The target was a carboxypeptidase-like regulatory domain-containing protein from Paraflavitalea.

Target sequence: MIRKHALLLLMTVGILQLSWKAVTREERNSTTQQRRSQRTITGTILAAGESTPIEGVSVAVKGTKTVSGTQADGIYYIPVTEKDSILVFSHCDFDTLEVKLTAASEYNISLSRKKNQ

Starting nanobody, numbered sequentially along the chain: EVQLQESGGGLVQAGGSLRLSCAASGRTSGIFAMGWFRQAPGKEREFVAEIELSTGYTYYADSVKGRFTISRDNAKNTVYLQMNSLKPEDTAVYYCAAIDLSGGVKKYWGQGTQVTVSS

Modelled complex:
Amino acid sequence: MIRKHALLLLMTVGILQLSWKAVTREERNSTTQQRRSQRTITGTILAAGESTPIEGVSVAVKGTKTVSGTQADGIYYIPVTEKDSILVFSHCDFDTLEVKLTAASEYNISLSRKKNQ
Amino acid sequence: EVQLQESGGGLVQAGGSLRLSCAASGRTSGIFAMGWFRQAPGKEREFVAEIELSTGYTYYADSVKGRFTISRDNAKNTVYLQMNSLKPEDTAVYYCAAIDLSGGVKKYWGQGTQVTVSS
């Protein structure tokens, strides 16, 4: 009666191999899709007309909690996804600027100083 | 290196017009913005106008808004300053500037062109 037990064993091994391949493919595809949808935007933020870097500019992805900022060199780095379309640049001494994202990964920005009234 | 060549300066009566040109040559691929500054005798160099080359966005000093217009021709790596309704206080040496971001913030200057506005 060995034929029945051997058939069961072969069927269970085949099922386990298929489950392993399916799990591996789904995990890989999900990870790959998530990585391809994220990228880092970088750039330098200058005071218009002065050509000097601006420290402490808030850089935000509109409609999200994602925020970054500039250091003394005026450079920022901010992660975005393919669904993110607008960066907001703000500073207490400068007018706020919104920039629509395209396929580029570098956005160099000039901000205008607020006028005293 | 970036080289800037200005032209178009001269003597003009008050209320008149001049058009300045600035052509960039050399390693121009890293230039973010180009513009104009001016320096009157005994004064510090002051900002006049700037244009971002990729976006076309422009910036002006308050003293020239509505009278001066900066424009670009990216195919020629050239910017222009159309100066209208000129006043004696516009008398200065006008310098072209280029702002290069390829290795940090670097600024390049032309030799300057004299603009004299007589009353």
């Amino acid at each position: 009666m060995i034929r029945k037990h051997a058939l069961l064993l072969l069927m269970t091994v085949g099922i386990l191999q298929l489950s392993w391949k399916a799990v591996t493919r789904e995990e890989r595809n999900s990870t790959t899709q998530q990585r391809r949808s994220q990228r880092t935007i970088t750039g330098t933020i200058l005071a218009a007309g002065e050509s000097t870097p601006i420290e402490g500019v808030s850089v935000a992805v509109k409609g999200t909690k994602t925020v970054s900022g500039t250091q003394a060199d005026g450079i920022y780095y901010i992660p975005v996804t393919e669904k993110d379309s607008i960066l907001v640049f703000s500073h207490c001494d400068f007018d706020t600027l919104e920039v629509k994202l395209t396929a580029a990964s570098e956005y160099n920005i000039s901000l205008s100083r607020k006028k005293n009234q | 290196e970036v080289q800037l060549q200005e032209s178009g300066g001269g003597l003009v009566q008050a209320g008149g017009s001049l058009r300045l040109s600035c052509a960039a040559s050399g390693r121009t691929s890293g230039i973010f913005a180009m513009g104009w500054f001016r320096q009157a005798p005994g004064k510090e160099r002051e900002f006049v106008a700037e244009i971002e080359l990729s976006t076309g966005y422009t910036y002006y000093a308050d003293s020239v808004k509505g009278r001066f217009t900066i424009s670009r021709d990216n195919a020629k790596n050239t910017v222009y300053l159309q100066m209208n309704s000129l006043k004696p206080e516009d008398t200065a040496v006008y310098y072209c500037a280029a702002i290069d971001l390829s290795g940090g913030v670097k600024k390049y200057w032309g030799q300057g062109t004299q603009v004299t506005v007589s009353s």

All structures, and the effect of every substitution on binding, were computational predictions rather than measurements.

## Trial 1: Glu52 to asparagine

The first substitution put asparagine in place of Glu52, a binder residue in CDR2 that hydrogen-bonded to the target's Ser110. The calculation favored it, and this variant became the template for further substitutions.

Asn52 kept the bond to Ser110 and added one to the backbone of target Asn108. Its neighbors engaged too: binder Phe32 and Glu50 contacted Ser110, and binder Ser54 bonded to the Asn108 backbone. A shorter, neutral amide, able to donate as well as accept hydrogen bonds, probably let CDR2 settle against this stretch.

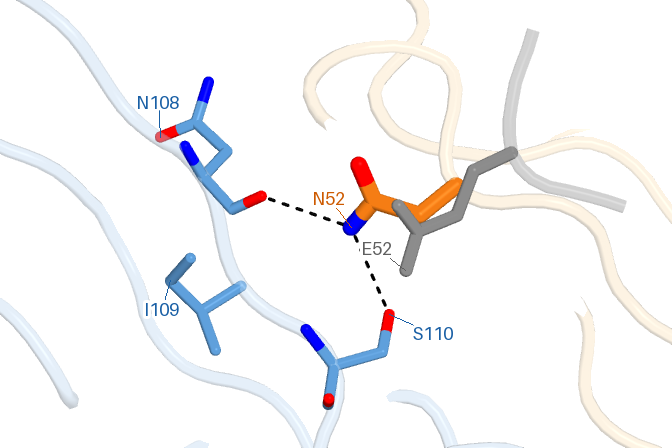
Asparagine (orange) in place of Glu52 (gray), with target residues Asn108, Ile109 and Ser110 in blue. These views use one predicted model apiece and draw its polar contacts as dashes; the text follows the consensus of the predictions, so the two can differ.

## Trial 2: Ile99 to valine

In the binder's CDR3, Ile99 lay against Ser51 in a target loop. Valine in its place was predicted to be neutral, and the template stayed as it was. Valine still touched Ser51, suggesting that isoleucine's extra carbon contributed little.

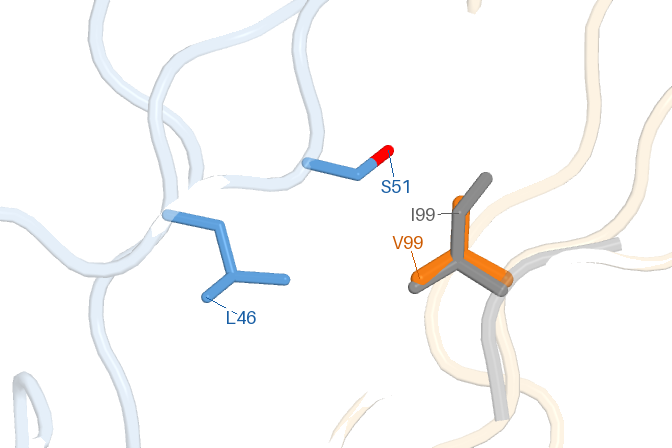
Valine in place of Ile99, near target Leu46 and Ser51.

## Trial 3: Ile99 to phenylalanine

Phenylalanine was tried next in place of Ile99, at the same contact with target Ser51. Predicted binding was weaker. The ring still met Ser51, but binder Phe32 lost its contact with target Ser110, and the salt bridge from binder Asp62 to target Lys115 disappeared. The added bulk may have shifted the whole binder.

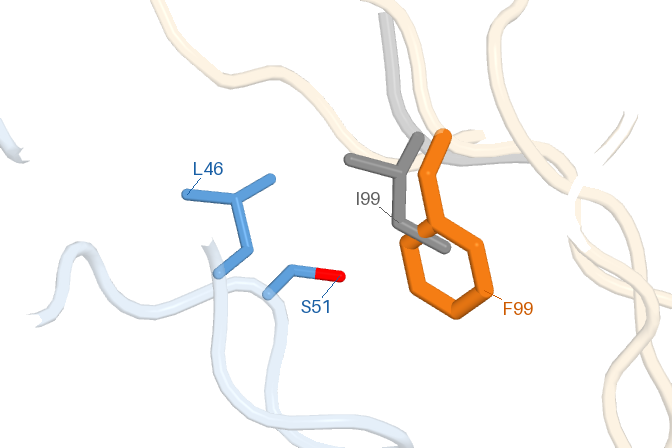
Phenylalanine in place of Ile99, near target Leu46 and Ser51.

## Trial 4: Asn52 to serine

Serine went in place of the template's Asn52, which bonded to target Ser110 and the Asn108 backbone. This was strongly disfavored by the calculation. Ser52 only grazed Asn108, and binder Ser54 no longer rested against that residue. Serine was probably too short to span the gap that asparagine bridged.

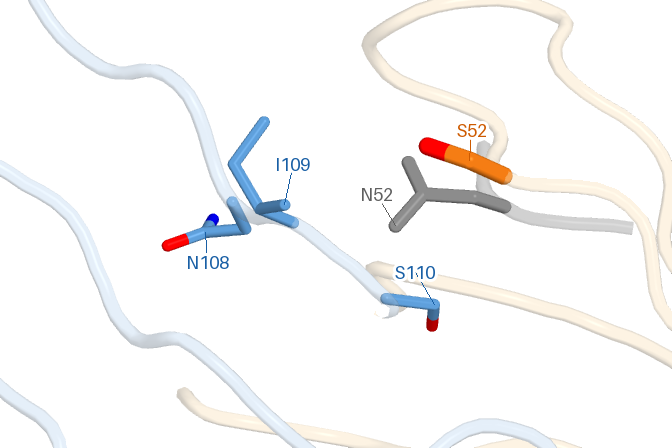
Serine in place of Asn52, with target Asn108, Ile109 and Ser110.

## Trial 5: Tyr59 to phenylalanine

Tyr59 of CDR2 packed against the target's Ala48 and Ser110 and hydrogen-bonded to the Ser110 backbone. With phenylalanine in its place, predicted binding was essentially unchanged, so tyrosine was retained. The hydrogen bond was gone, but the ring kept its packing and also reached target Ser112. The ring thus seemed to matter more than the hydroxyl.

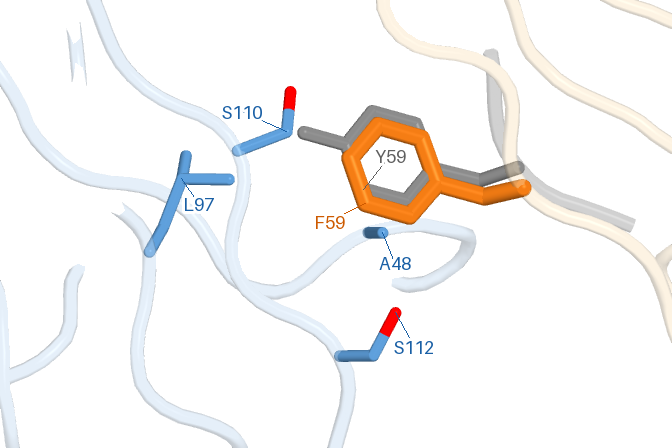
Phenylalanine in place of Tyr59, with target Ala48, Ser110 and Ser112.

## Trial 6: Tyr59 to aspartate

Aspartate in place of Tyr59 exchanged the ring lying over target Ala48 and Ser110 for a short acidic group. The substitution was predicted to be highly deleterious, and the binder could no longer be placed reliably on the target. It likely removed a broad packing surface while introducing a charge that is costly to shield from water.

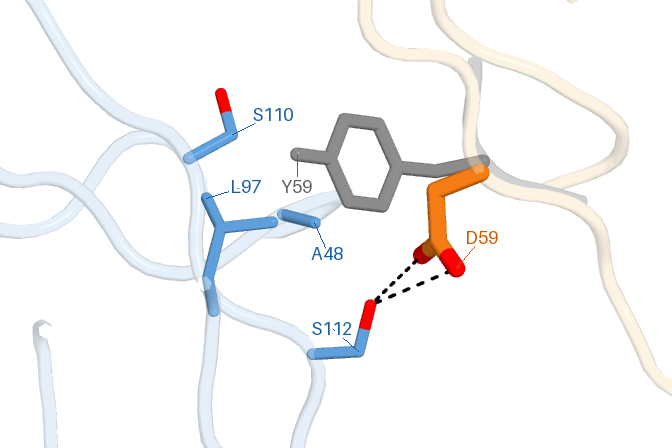
Aspartate in place of Tyr59, with target Ala48, Ser110 and Ser112.

## Trial 7: Ser54 to aspartate

Ser54 of CDR2 touched target Asn108 and bonded to its backbone. Aspartate in its place was neutral in the calculation and was not carried forward.

Asp54 made no consistent target contact. Binder Asn52 lost its bond to Ser110, and Phe32 drew away from target Ile109 and Ser110, while binder Lys107 gained a bond to target Ser51. That gain may have offset the losses, though the contacts did not clearly explain the outcome.

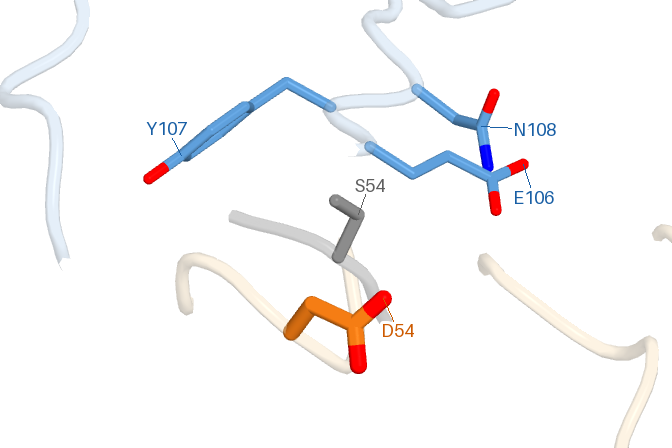
Aspartate in place of Ser54, near target Glu106, Tyr107 and Asn108.

## Trial 8: Ser54 to tyrosine

The calculation disfavored tyrosine in place of Ser54, the small residue bonded to the backbone of target Asn108. Tyr54 leaned on target Glu106 instead. Since aspartate had lost the Asn108 contact without a penalty, the ring's size was the likelier problem beside this target loop.

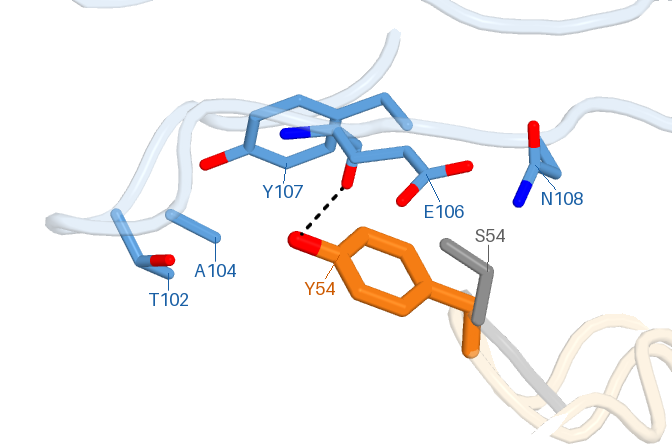
Tyrosine in place of Ser54, near target Glu106, Tyr107 and Asn108.

## Trial 9: Ile99 to glutamine

Glutamine in place of Ile99 brought a longer, polar side chain to the contact with target Ser51. Predicted binding was much weaker.

Gln99 bonded to the backbone of the target's Glu50 but gave up the packing on Ser51. Binder Phe32 parted from Ile109 and Ser110, and Ser54 lost its bond to Asn108. A new hydrogen bond apparently could not make up for a side chain too long for the site.

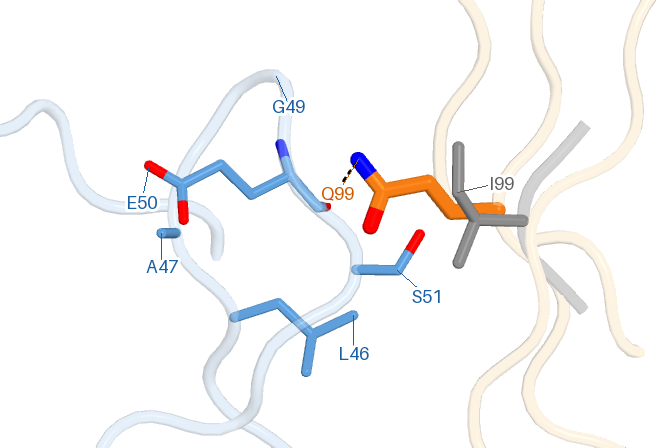
Glutamine in place of Ile99, with target Leu46, Gly49, Glu50 and Ser51.

## Trial 10: Ile99 to threonine

Threonine in place of Ile99 offered target Ser51 a smaller partner bearing a hydroxyl. It was predicted to be beneficial, and Thr99 joined Asn52 in the template.

Thr99 both packed against Ser51 and hydrogen-bonded to it. Threonine shares the compact, beta-branched shape of valine, which had been neutral, so the gain probably came from adding a hydroxyl without disturbing the fit.

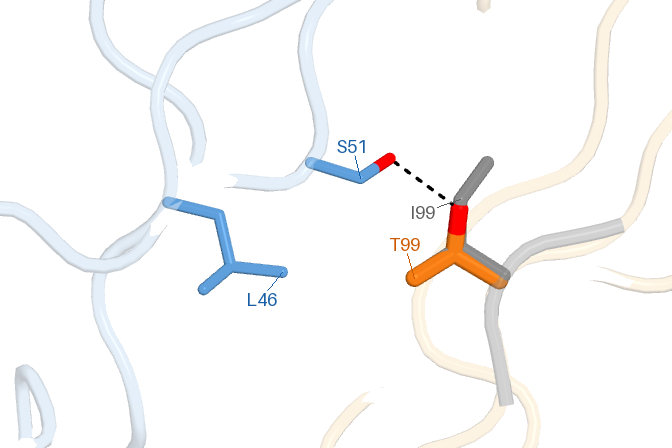
Threonine in place of Ile99, near target Leu46 and Ser51.

## Trial 11: Thr55 to lysine

Thr55 of CDR2 rested on Val99 in a target strand. Lysine in its place was strongly disfavored by the calculation.

Lys55 lay against target Tyr107 instead. Although binder Lys107 gained packing on target Ser51, Asn52 lost its bond to Ser110 and Ser54 let go of Asn108. The long, charged chain probably fitted poorly by the hydrophobic valine and dislodged the neighboring CDR2 residues.

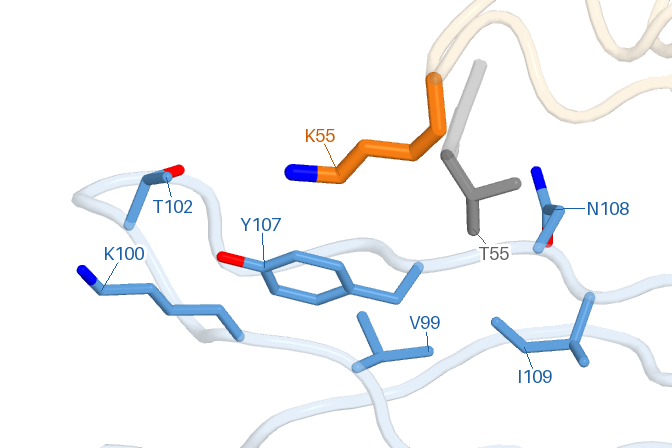
Lysine in place of Thr55, with target Val99, Tyr107 and Asn108.

## Trial 12: Tyr57 to histidine

Histidine was put in place of Tyr57, a CDR2 residue that packed against target Leu97 and bonded to the backbone of Glu98. The prediction was for weaker binding. His57 stayed on Leu97 without the hydrogen bond. Its more polar ring may have been a poor partner for leucine, though the contacts alone did not establish the cause.

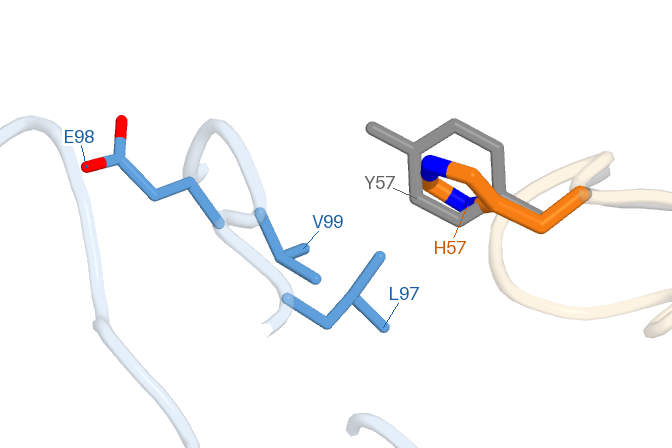
Histidine in place of Tyr57, with target Leu97, Glu98 and Val99.

## Trial 13: Phe32 to arginine

Phe32 of CDR1 nestled among the target's Leu46, Asn108, Ile109 and Ser110. Arginine in its place was predicted to be severely deleterious. Arg32 held on to Asn108 alone, and a new contact between binder Phe37 and target Gly49 did not compensate. This partly hydrophobic patch probably suited a flat, nonpolar ring far better than a flexible, charged chain.

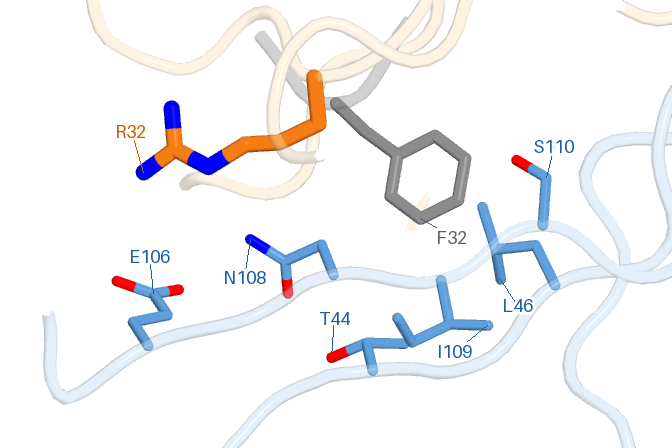
Arginine in place of Phe32, with target Leu46, Asn108, Ile109 and Ser110.

## Trial 14: Leu101 to phenylalanine

In the template, Leu101 of CDR3 contacted target Thr44 and Asn108. With phenylalanine in its place, predicted binding weakened sharply. Phe101 merely brushed target Glu106, while binder Phe32 lost its packing on Ser110 and Thr99 its packing on Ser51. The ring seemed too large for the space and may have pushed its neighbors out of position.

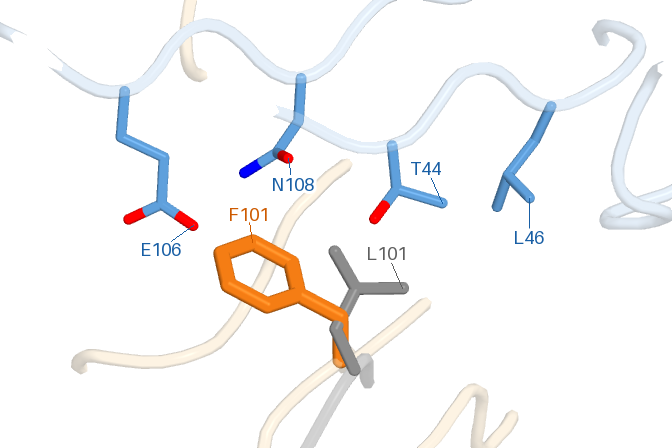
Phenylalanine in place of Leu101, with target Thr44, Leu46, Glu106 and Asn108.

## Trial 15: Leu101 to isoleucine

Isoleucine in place of Leu101 kept the size of the side chain against target Thr44 and Asn108 but moved its branch point. Predicted binding was stronger, and Ile101 entered the template.

It made only glancing contact with target Thr44, Leu46 and Asn108, so direct packing did not account for the gain. Branching nearer the backbone may have favored a CDR3 shape that fitted the target.

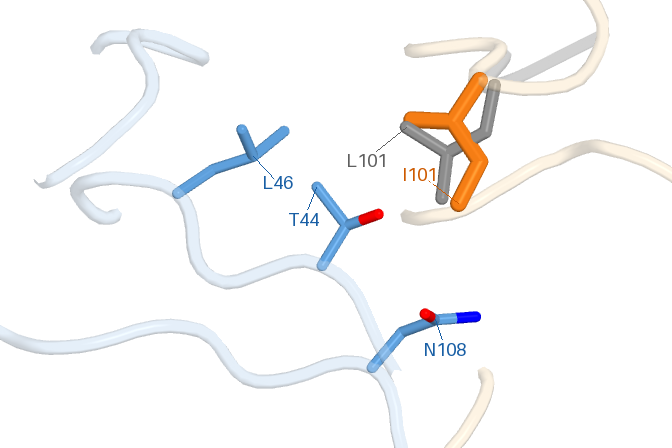
Isoleucine in place of Leu101, with target Thr44, Leu46 and Asn108.

## Trial 16: Tyr57 to serine

Serine in place of Tyr57 removed the ring that lay on target Leu97 and bonded to the Glu98 backbone. The calculation showed no real preference, and the template kept tyrosine.

Ser57 had no persistent target contact. Binder Tyr59 gained packing on target Ser112, while binder Glu50 lost its bond to Ser110. Tyrosine's contacts therefore appeared dispensable, and the lost hydrogen bond was unlikely to explain the earlier histidine result by itself.

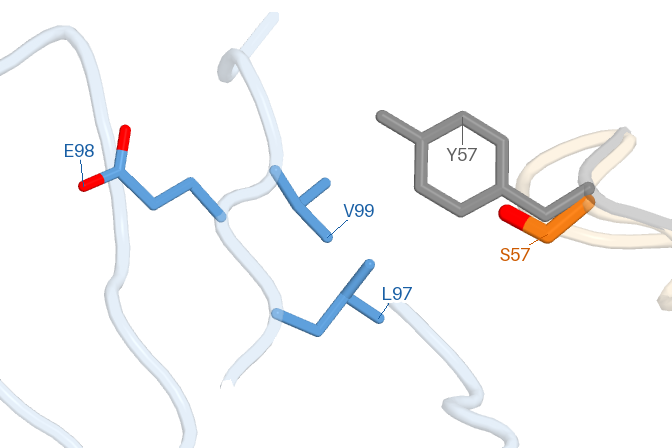
Serine in place of Tyr57, with target Leu97, Glu98 and Val99.

## Trial 17: Tyr59 to methionine

Methionine, hydrophobic but flexible, went in place of Tyr59 at its contact with target Ala48 and Ser110. It was disfavored by the calculation. Met59 touched only Ala48, and the bonds from binder Glu50 to Ser110 and from Tyr57 to the Glu98 backbone were lost. Because phenylalanine had been tolerated, the position appeared to need an aromatic ring rather than hydrophobicity alone.

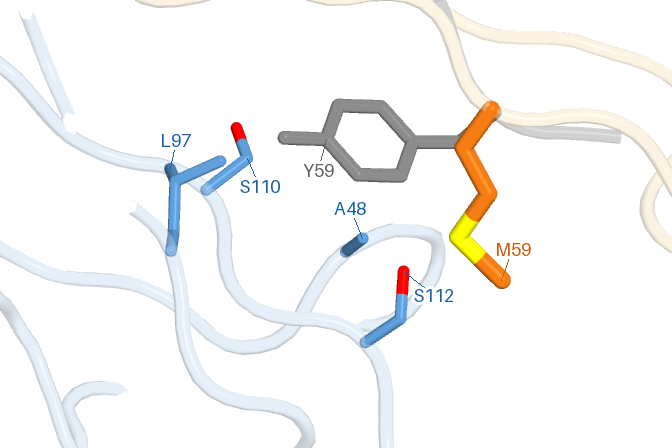
Methionine in place of Tyr59, with target Ala48, Ser110 and Ser112.

## Trial 18: Glu50 to arginine

The binder's Glu50, in CDR2, hydrogen-bonded to target Ser110 and the backbone of Gly49. Arginine in its place reversed the charge and was predicted to be highly deleterious. No dependable binding orientation emerged. Arginine cannot take over a carboxylate's role as a hydrogen-bond acceptor, and its length may also have crowded the interface.

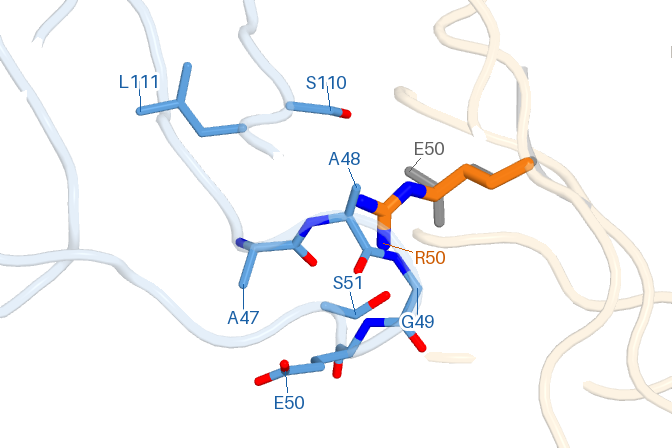
Arginine in place of binder Glu50, laid onto the template's pose, with target Ala48, Gly49 and Ser110.

## The resulting design

The best design carried Asn52, Thr99 and Ile101. Its predicted binding was much stronger than that of the starting nanobody, and its interface was modelled with confidence.

Final sequence: EVQLQESGGGLVQAGGSLRLSCAASGRTSGIFAMGWFRQAPGKEREFVAEINLSTGYTYYADSVKGRFTISRDNAKNTVYLQMNSLKPEDTAVYYCAATDISGGVKKYWGQGTQVTVSS

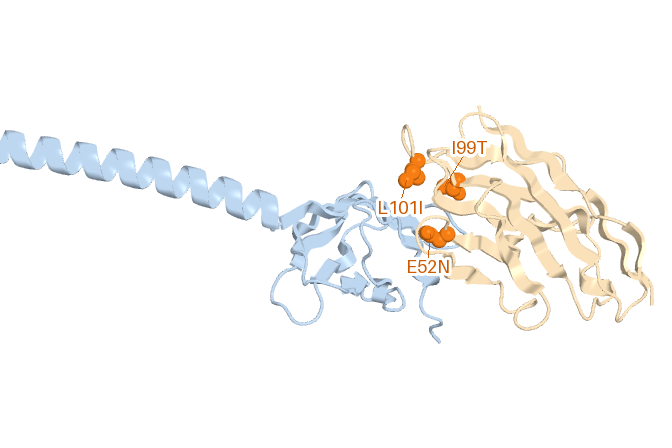
The final complex, with the target in pale blue, the binder in pale orange and the substituted side chains as orange spheres.

## What the predictions favored

The modelled interface centered on the target's Asn108 to Ser110 stretch and on Leu46 with the loop running to Ser51. Against these, the predictions favored aromatic rings at binder positions 32 and 59, with tyrosine and phenylalanine interchangeable at 59. They also favored polar groups of the right reach: glutamate at 50 for Gly49 and Ser110, and asparagine at 52 for Asn108 and Ser110. Compact, beta-branched residues did best nearby, with threonine at 55 against target Val99, threonine at 99 bonding to target Ser51, and isoleucine at 101.

Positions 54 and 57 were more forgiving, accepting aspartate and serine respectively, though not tyrosine at 54 or histidine at 57. The predictions argued against long, positively charged side chains at 32, 50 and 55, bulky rings at 99 and 101, glutamine at 99, shortening 52 to serine, and giving up the ring at 59.